# Tuning a minibinder against a Bacteroidales acetyltransferase domain

The target is a maltose/galactoside acetyltransferase domain-containing protein from Bacteroidales, possibly just one domain of it.

Target sequence: MRKIIRGVYLLVYYIVAFNLPSSTIPLVGRIAGKFRTFLCRKLFHSFGDNSSIQKRVYIGSGSNISIGNGSNLGINFRVHNSYLVVGNYVMMGPDILVMGGGHVFSSLDRPICRQGDIGKTNLVISDDVWIGARVTILGKVNTIGKGAIIAAGSVVTKTVPDYAIVGGNPAKIIRFRK

Starting binder, a 64-residue helical design: MRERIEELAKNPEFREYAERFLKKWDELAAEGGKTDREIVADILNNEDFPDEFQNAVVEALIKS

Predicted starting complex, target first:
């Protein structure tokens, strides 16, 4: 896609589609959701079938995001400074934050703000994951494993194993589904 | 389950991690009162392992 056309889609996304009603509102919400999804299908690196983008999803440029089949990005979802791959049948509550990147802080001789950053990080949210409301996922987390469940309000600080149910701040394995 | 983790130790890439895992396993098993799933959760909560090894442990747990 040409740079200029991509810029137009991105502008329309943030000025118009971003604030349109939630898909949970009958009629108007469905139309709004289809429009957001159409724009994100043009903007994302890849976009599977039957996936949806809710109200106020912050995508940055969108080019670093891939989403599989039957998945949703929830209301107010935000991804910052991370490449993001969302698998198939991922279910998200509202207000989820992926906070990638980070700052160098190893020197005590300079302020942290003068030590630089580590660049974009990478997150894969595998298939059949359920992420509860107000979950924060930190930049050192590379993988949310297949079939994992993340309890609402959790702060995820390390890779979540397949089929784990995790919760808390920092999130800990509560149990395995199997 | 212990036997399945011992099998992972035969892979040179996992040997150090499996040996460390088994040491903690034996400690927690000796305390008693925990299922295999609870022991795995406890170890993975308190130790850092590479993703590939964690996945292998979880696979072994599911098959048991």
């Amino acid at each position: 896609m040409r740079k200029i056309i991509r810029g137009v889609y991105l502008l329309v996304y943030y000025i118009v589609a971003f604030n349109l009603p939630s898909s949970t509102i009958p009629l108007v919400g469905r139309i709004a959701g289809k429009f957001r999804t159409f724009l994100c299908r043009k903007l994302f690196h890849s976009f599977g079938d039957n996936s949806s983008i809710q109200k106020r999803v912050y995508i940055g440029s969108g080019s670093n995001i891939s989403i599989g089949n039957g998945s949703n990005l929830g209301i107010n979802f935000r991804v910052h400074n991370s490449y993001l791959v969302v698998g198939n049948y991922v279910m998200m509550g509202p207000d989820i934050l992926v906070m990638g990147g980070g700052h160098v802080f190893s020197s005590l001789d300079r302020p942290i703000c003068r030590q630089g950053d580590i660049g974009k990080t990478n997150l894969v949210i595998s298939d059949d994951v359920w992420i509860g409301a107000r979950v924060t996922i930190l930049g050192k987390v590379n993988t949310i494993g297949k079939g994992a469940i993340i309890a609402a309000g959790s702060v995820v600080t390390k890779t979540v194993p397949d089929y784990a149910i995790v919760g808390g701040n920092p999130a800990k394995i509560i149990r395995f589904r199997k | 389950m212990r036997e399945r983790i011992e099998e992972l130790a035969k892979n040179p890439e996992f040997r150090e991690y499996a040996e460390r895992f088994l040491k903690k396993w034996d400690e927690l098993a000796a305390e008693g009162g925990k299922t295999d799933r609870e022991i795995v959760a406890d170890i993975l909560n308190n130790e850092d392992f590479p993703d590939e090894f964690q996945n292998a442990v979880v696979e072994a747990l599911i098959k048991s």

The site lies among strands and loops near the target's C-terminus, where Ile173 and Phe176 sit close to Lys158, Thr159 and Asp162. The binder faces it with helices 3 and 4. All structures and effects here are computed, not measured. Each mutant is built on and compared with the baseline, the best design so far.

## V40A

Is this binder improved by V40A? It appears not; predicted binding worsens. Val40, in binder helix 3, rests against the target's Phe176. Alanine may be too short to cover that ring, though the mutant has no reliable pose to confirm this.

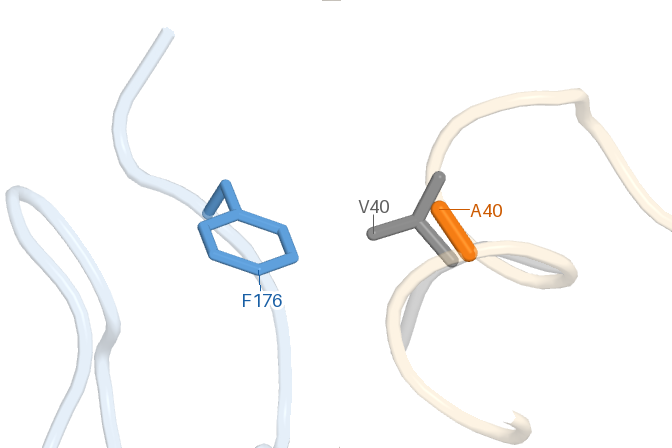
V40A overlaid on the earlier pose near Phe176, with the old side chain gray, the new one orange and target residues blue. Here and below, any dashes link polar atoms that lie close in one sampled model; the discussion ignores those that don't recur across predictions.

## N45W

What happens to binding in the N45W mutant? It likely goes down. Binder Asn45, in helix 3, packs against target Lys172 and Ile173 and hydrogen-bonds to the Ile173 backbone. Bulky tryptophan probably cannot reproduce that close polar fit, but its placement is uncertain.

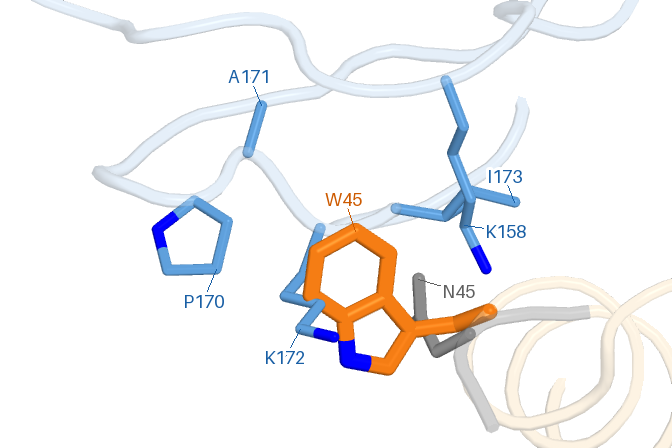
N45W overlaid on the earlier pose near target Lys158, Lys172 and Ile173.

## D51A

Does D51A strengthen the binder's hold? No, predicted binding stays roughly where it was. Binder Asp51, in helix 4, leans on target Thr159. The mutant's pose is unresolved, but the carboxylate seems to contribute little here.

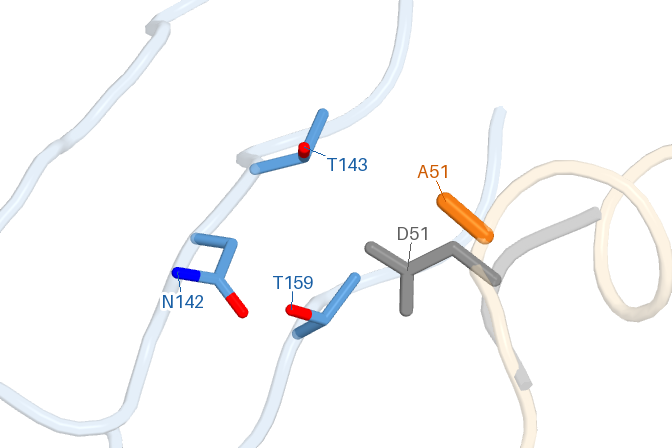
D51A near target Asn142, Thr143 and Thr159.

## I62A

What's the verdict on I62A? Indifferent: no real difference in predicted binding. Binder Ile62, late in helix 4, packs against target Tyr163. With alanine the binder sits differently, only grazing target Asp162, so the tyrosine contact appears dispensable.

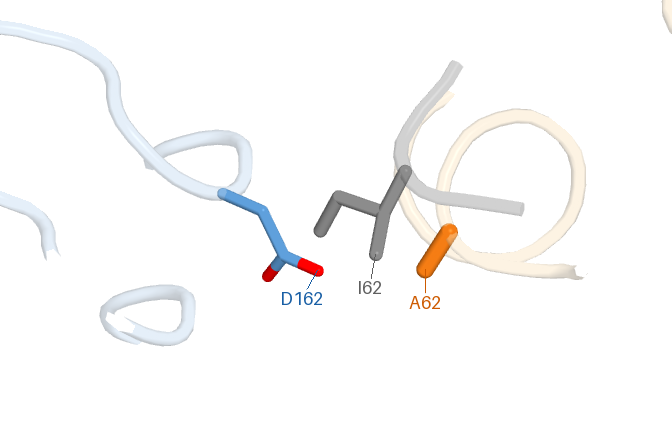
I62A near target Asp162, with the old binder overlaid on the new pose.

## N45R

Might the N45R mutant bind more poorly? Yes, poorer binding is expected. Arginine replaces the asparagine that bonds to the target's Ile173 backbone, and no dependable pose emerges. As with tryptophan, size may be the trouble, perhaps compounded by nearby target lysines repelling the charge.

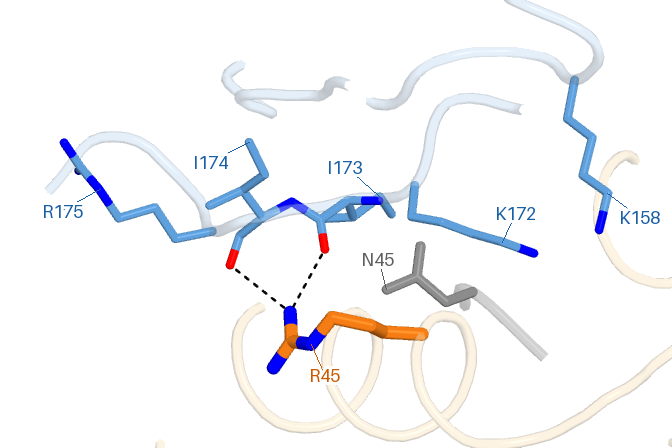
N45R near target Lys158, Lys172, Ile173 and Arg175.

## V58H

Is V58H an upgrade? No, a predicted downgrade. Binder Val58, in helix 4, lies against target Phe176. A larger, more polar histidine plausibly fits this nonpolar contact poorly, although its own contacts cannot be established.

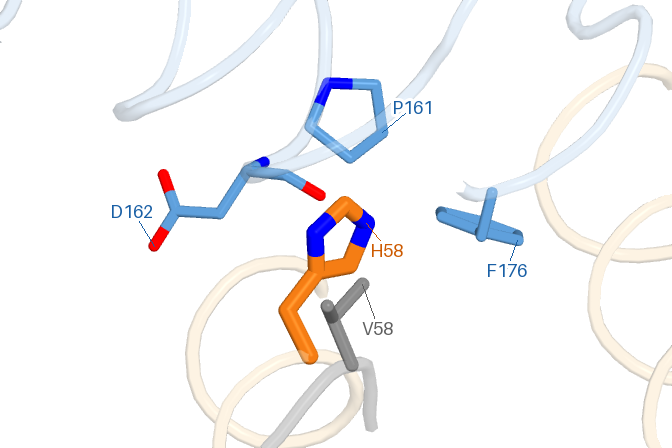
V58H overlaid on the earlier pose near target Pro161, Asp162 and Phe176.

## I62N

Does I62N improve the binder? It appears so in the prediction. Position 62 leaves target Tyr163, and the asparagine nestles against Asp162, hydrogen-bonding to its backbone. A short, neutral amide suits an exposed loop backbone.

The binder also takes a different pose, with its Gln54 against target Lys158, Asn55 bonded to Thr159, and Leu61 on Pro161. This mutant becomes the baseline.

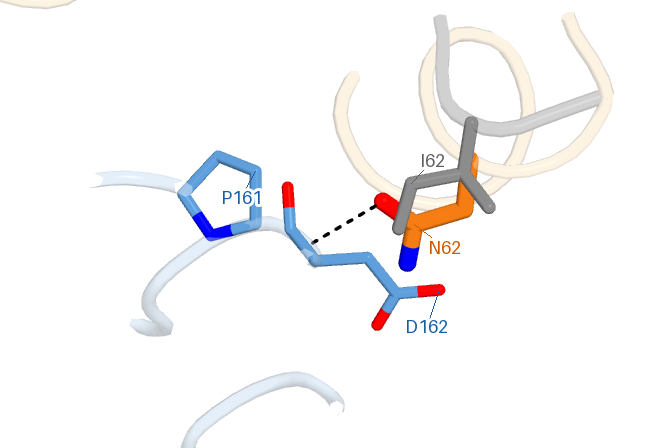
I62N near target Pro161 and Asp162, with the old binder overlaid on the new pose.

## N62D

What does N62D do to binding? It likely lowers it. Aspartate resembles asparagine in shape but cannot donate a side-chain hydrogen bond, and it leaves target Asp162 for a salt bridge with Lys178. The binder shifts, recovering some starting contacts but losing those of its Gln54 and Asn55, along with Leu61's on target Pro161.

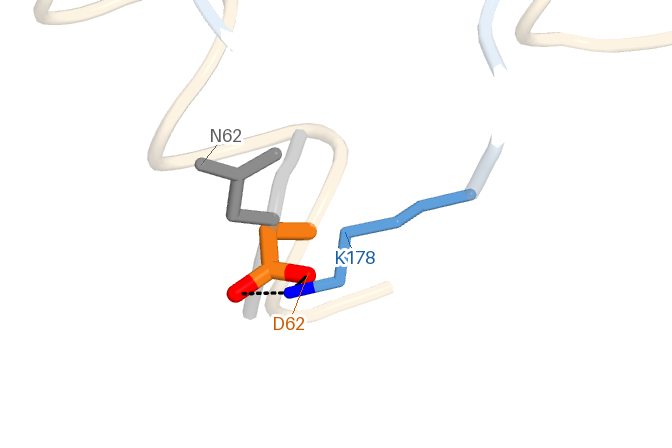
N62D near target Lys178, with the old binder overlaid on the new pose.

## D48Y

Does D48Y tighten the grip? No, predicted binding gets weaker. Asp48, in the loop between binder helices 3 and 4, only brushes target Lys158 in this baseline. Its negative charge may still help, but without a trustworthy mutant pose the contacts cannot explain the loss.

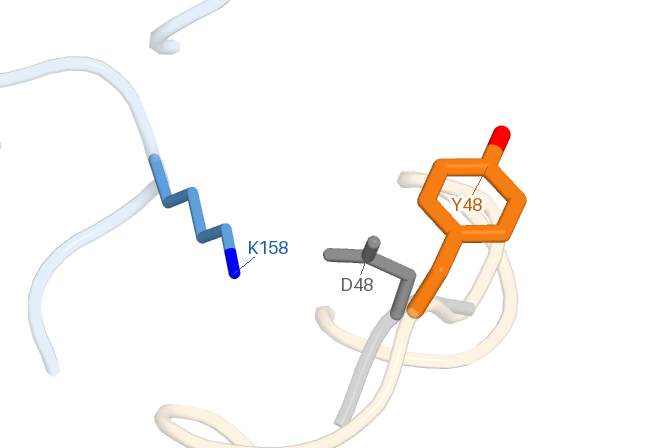
D48Y overlaid on the earlier pose near target Lys158.

## N62K

What's the verdict on N62K? Unfavorable: weaker predicted binding. Lysine trades asparagine's backbone hydrogen bond for a salt bridge with target Asp162 and packing on Tyr163. The binder shifts, and its Gln54 and Asn55 again lose their partners. Complementary charge apparently does not make up for that displacement.

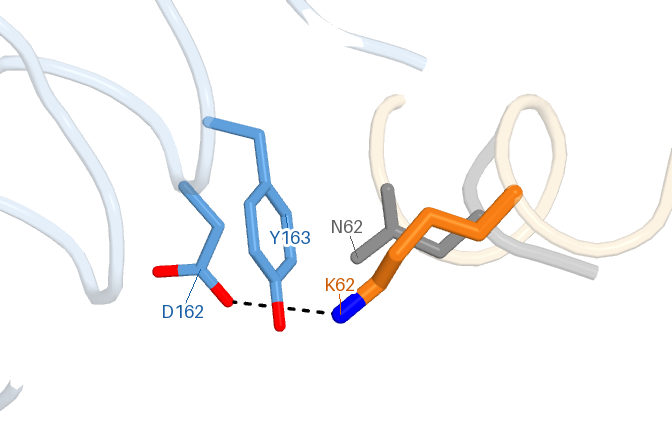
N62K near target Asp162 and Tyr163, with the old binder overlaid on the new pose.

## L44Y

Might the L44Y mutant bind more poorly? No; it should bind better. Binder Leu44, in helix 3, scarcely reaches target Lys158 and Ile173. Tyrosine packs against both and Pro161, and hydrogen-bonds to the backbone of Lys158 and Thr159. Its ring seems to fill a gap while its hydroxyl anchors it.

Binder Glu47 and Asp51 gain contacts with target Lys158 and Lys140, respectively, though Leu61 loses Pro161 and Phe176. L44Y joins the baseline.

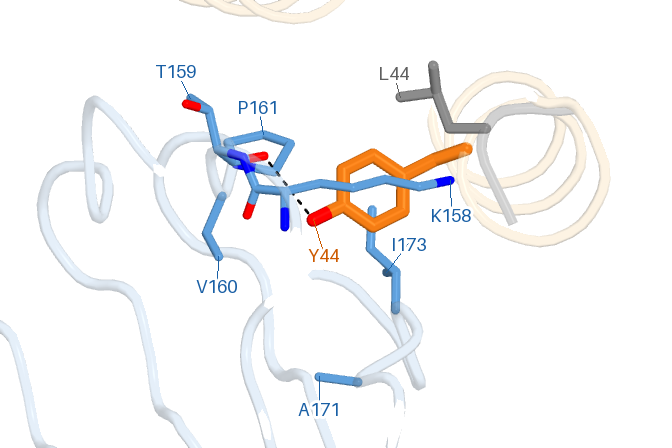
L44Y near target Lys158, Thr159, Pro161 and Ile173.

## V58F

Is V58F an upgrade? No, it is computed to be a downgrade. Binder Val58 now sits on target Thr159 and Pro161; phenylalanine keeps only Pro161. Despite gains at binder Tyr44 and Asp48, the contacts of Asp51, Gln54 and Asn55 disappear. The ring may prop helix 4 away from the target.

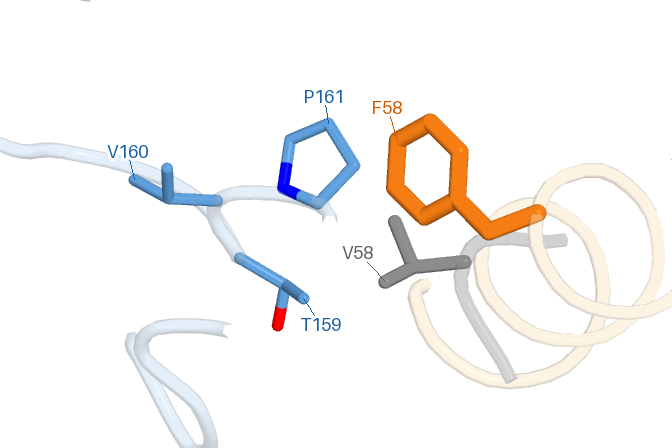
V58F near target Thr159, Val160 and Pro161.

## R37K/A60L

Is the binder improved by R37K/A60L? The prediction suggests so. In helix 3, Lys37 packs against target Phe176 just as arginine did. Position 60, in helix 4, has no lasting target contact before or after, but neighboring Leu61 regains target Pro161 and Phe176. Leucine might steady the helix, yet neither change is tested alone, so neither can take the credit. Both enter the baseline.

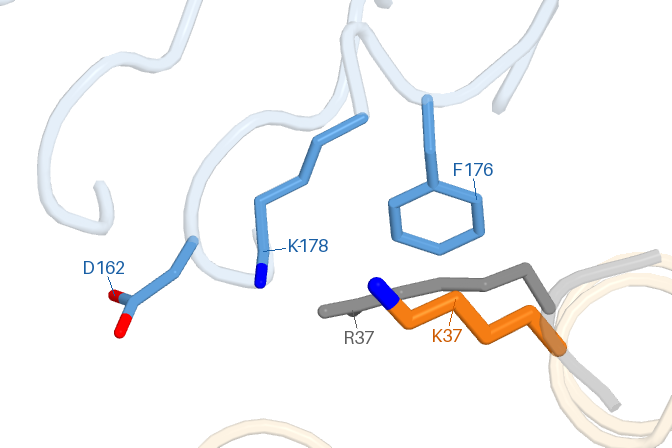
R37K near target Asp162, Phe176 and Lys178.

## K34L/N62S

What happens to binding with K34L/N62S? It likely falls sharply. Binder loop position 34 stays clear of the target either way. Baseline Asn62 bonds to both the backbone and side chain of target Asp162, whereas serine hardly reaches it, and binder Leu61 loses Phe176. The shorter side chain is the likelier cause, though K34L may contribute.

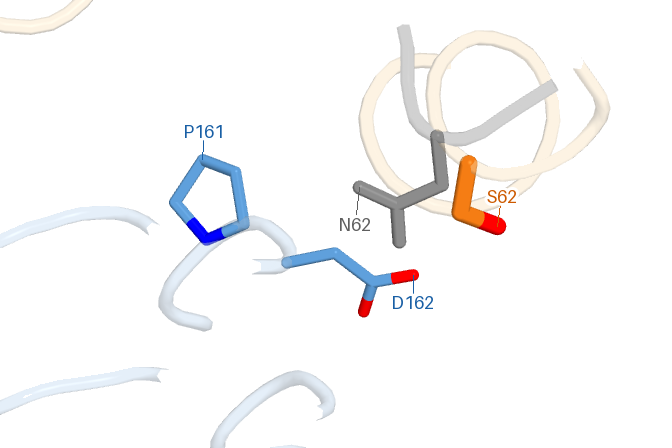
N62S near target Pro161 and Asp162.

## N45D/D48N

Does N45D/D48N strengthen the hold? No, predicted binding gets much weaker. Binder Asp45 preserves asparagine's contacts, but Asn48 gives up the salt bridge that baseline Asp48 makes with target Lys158. Binder Tyr44 loses its bond to the Lys158 backbone, and Asn55 its bond to Thr159. The charge's position may matter, but the two changes cannot be separated.

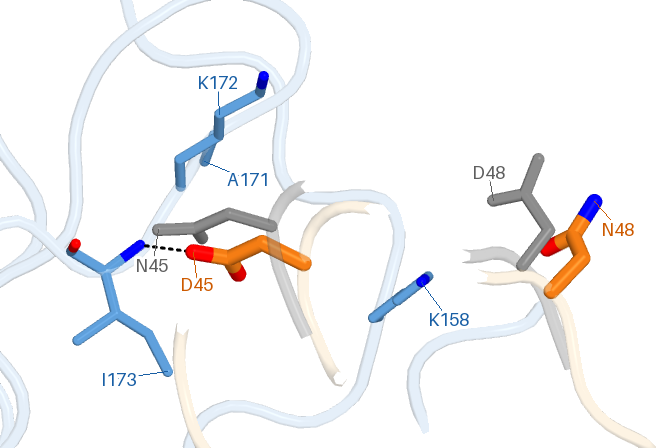
N45D/D48N near target Lys158, Lys172 and Ile173.

## A41R/N62H

What's the verdict on A41R/N62H? Unfavorable: far weaker predicted binding. Binder Ala41, in helix 3, touches target Ile173; arginine adds packing and a backbone bond at Ile174. His62 still bonds to the target's Asp162 backbone but loses the side-chain bond and reaches Tyr163, Phe176 and Lys178. The binder shifts, loosening Tyr44 from target Lys158. Either bulkier residue could be responsible.

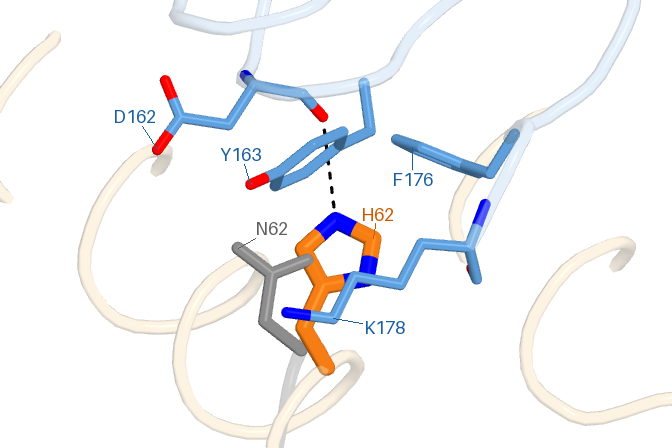
N62H near target Asp162, Tyr163, Phe176 and Lys178, with the old binder overlaid on the new pose.

## N45D/N62M

Might the N45D/N62M mutant bind more poorly? Yes, much poorer binding is expected. Binder Asp45 again keeps its bond to the target's Ile173 backbone, while Met62 abandons Asp162 for Phe176 and Lys178. The pose shifts, and binder Tyr44 again loosens from Lys158. Losing the amide at 62 plausibly matters, but N45D cannot be cleared.

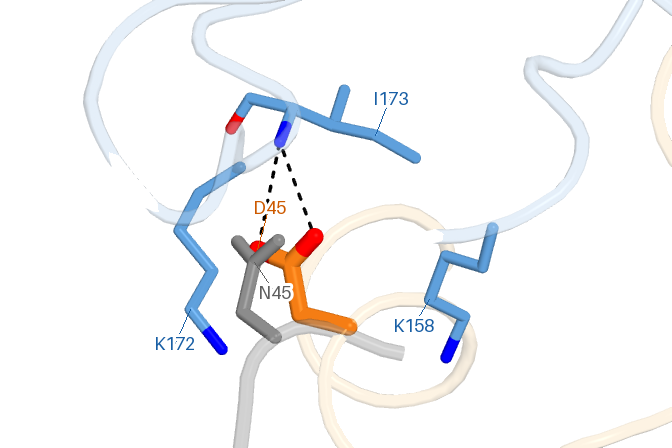
N45D near target Lys158, Lys172 and Ile173.

## What this target wants

The best design carries R37K/L44Y/A60L/I62N. It is predicted to bind far better than the start, with a confidently modelled interface.

Final sequence: MRERIEELAKNPEFREYAERFLKKWDELAAEGGKTDKEIVADIYNNEDFPDEFQNAVVELLNKS

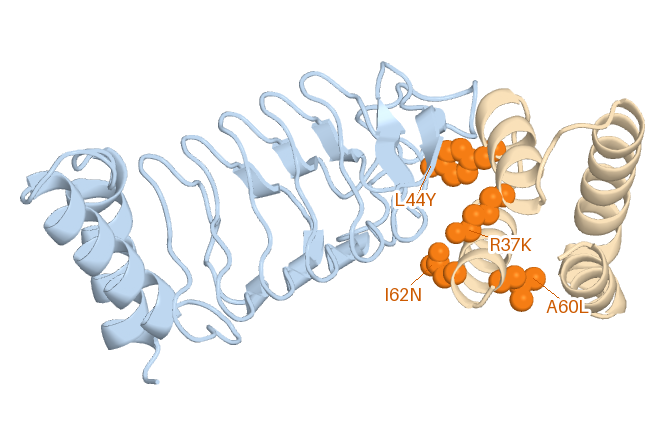
The final complex, with the target pale blue, the binder pale orange and changed side chains as orange spheres.

The predictions favor a binder that grips the target's loop from Lys158 to Asp162 at both ends. At binder position 44, tyrosine combines packing with hydrogen bonds to the target's backbone. At 62, asparagine offers a short, neutral partner for Asp162. Between them, binder Asp48 pairs with Lys158, Gln54 packs against it, and Asn55 bonds to Thr159.

Compact side chains appear to suit the remaining close contacts: binder Val58 on target Thr159 and Pro161, and Ala41 and Asn45 beside Ile173. Binder Leu61 and Lys37 cover Phe176, with Lys37 supported only in combination with Leu60.

The predictions discourage bulky residues at binder positions 45 and 58, either charge at 62, replacing Asp48 and, at least in the starting pose, trimming Val40. Above all, they warn against a new contact that comes at the cost of the grip on the target's loop.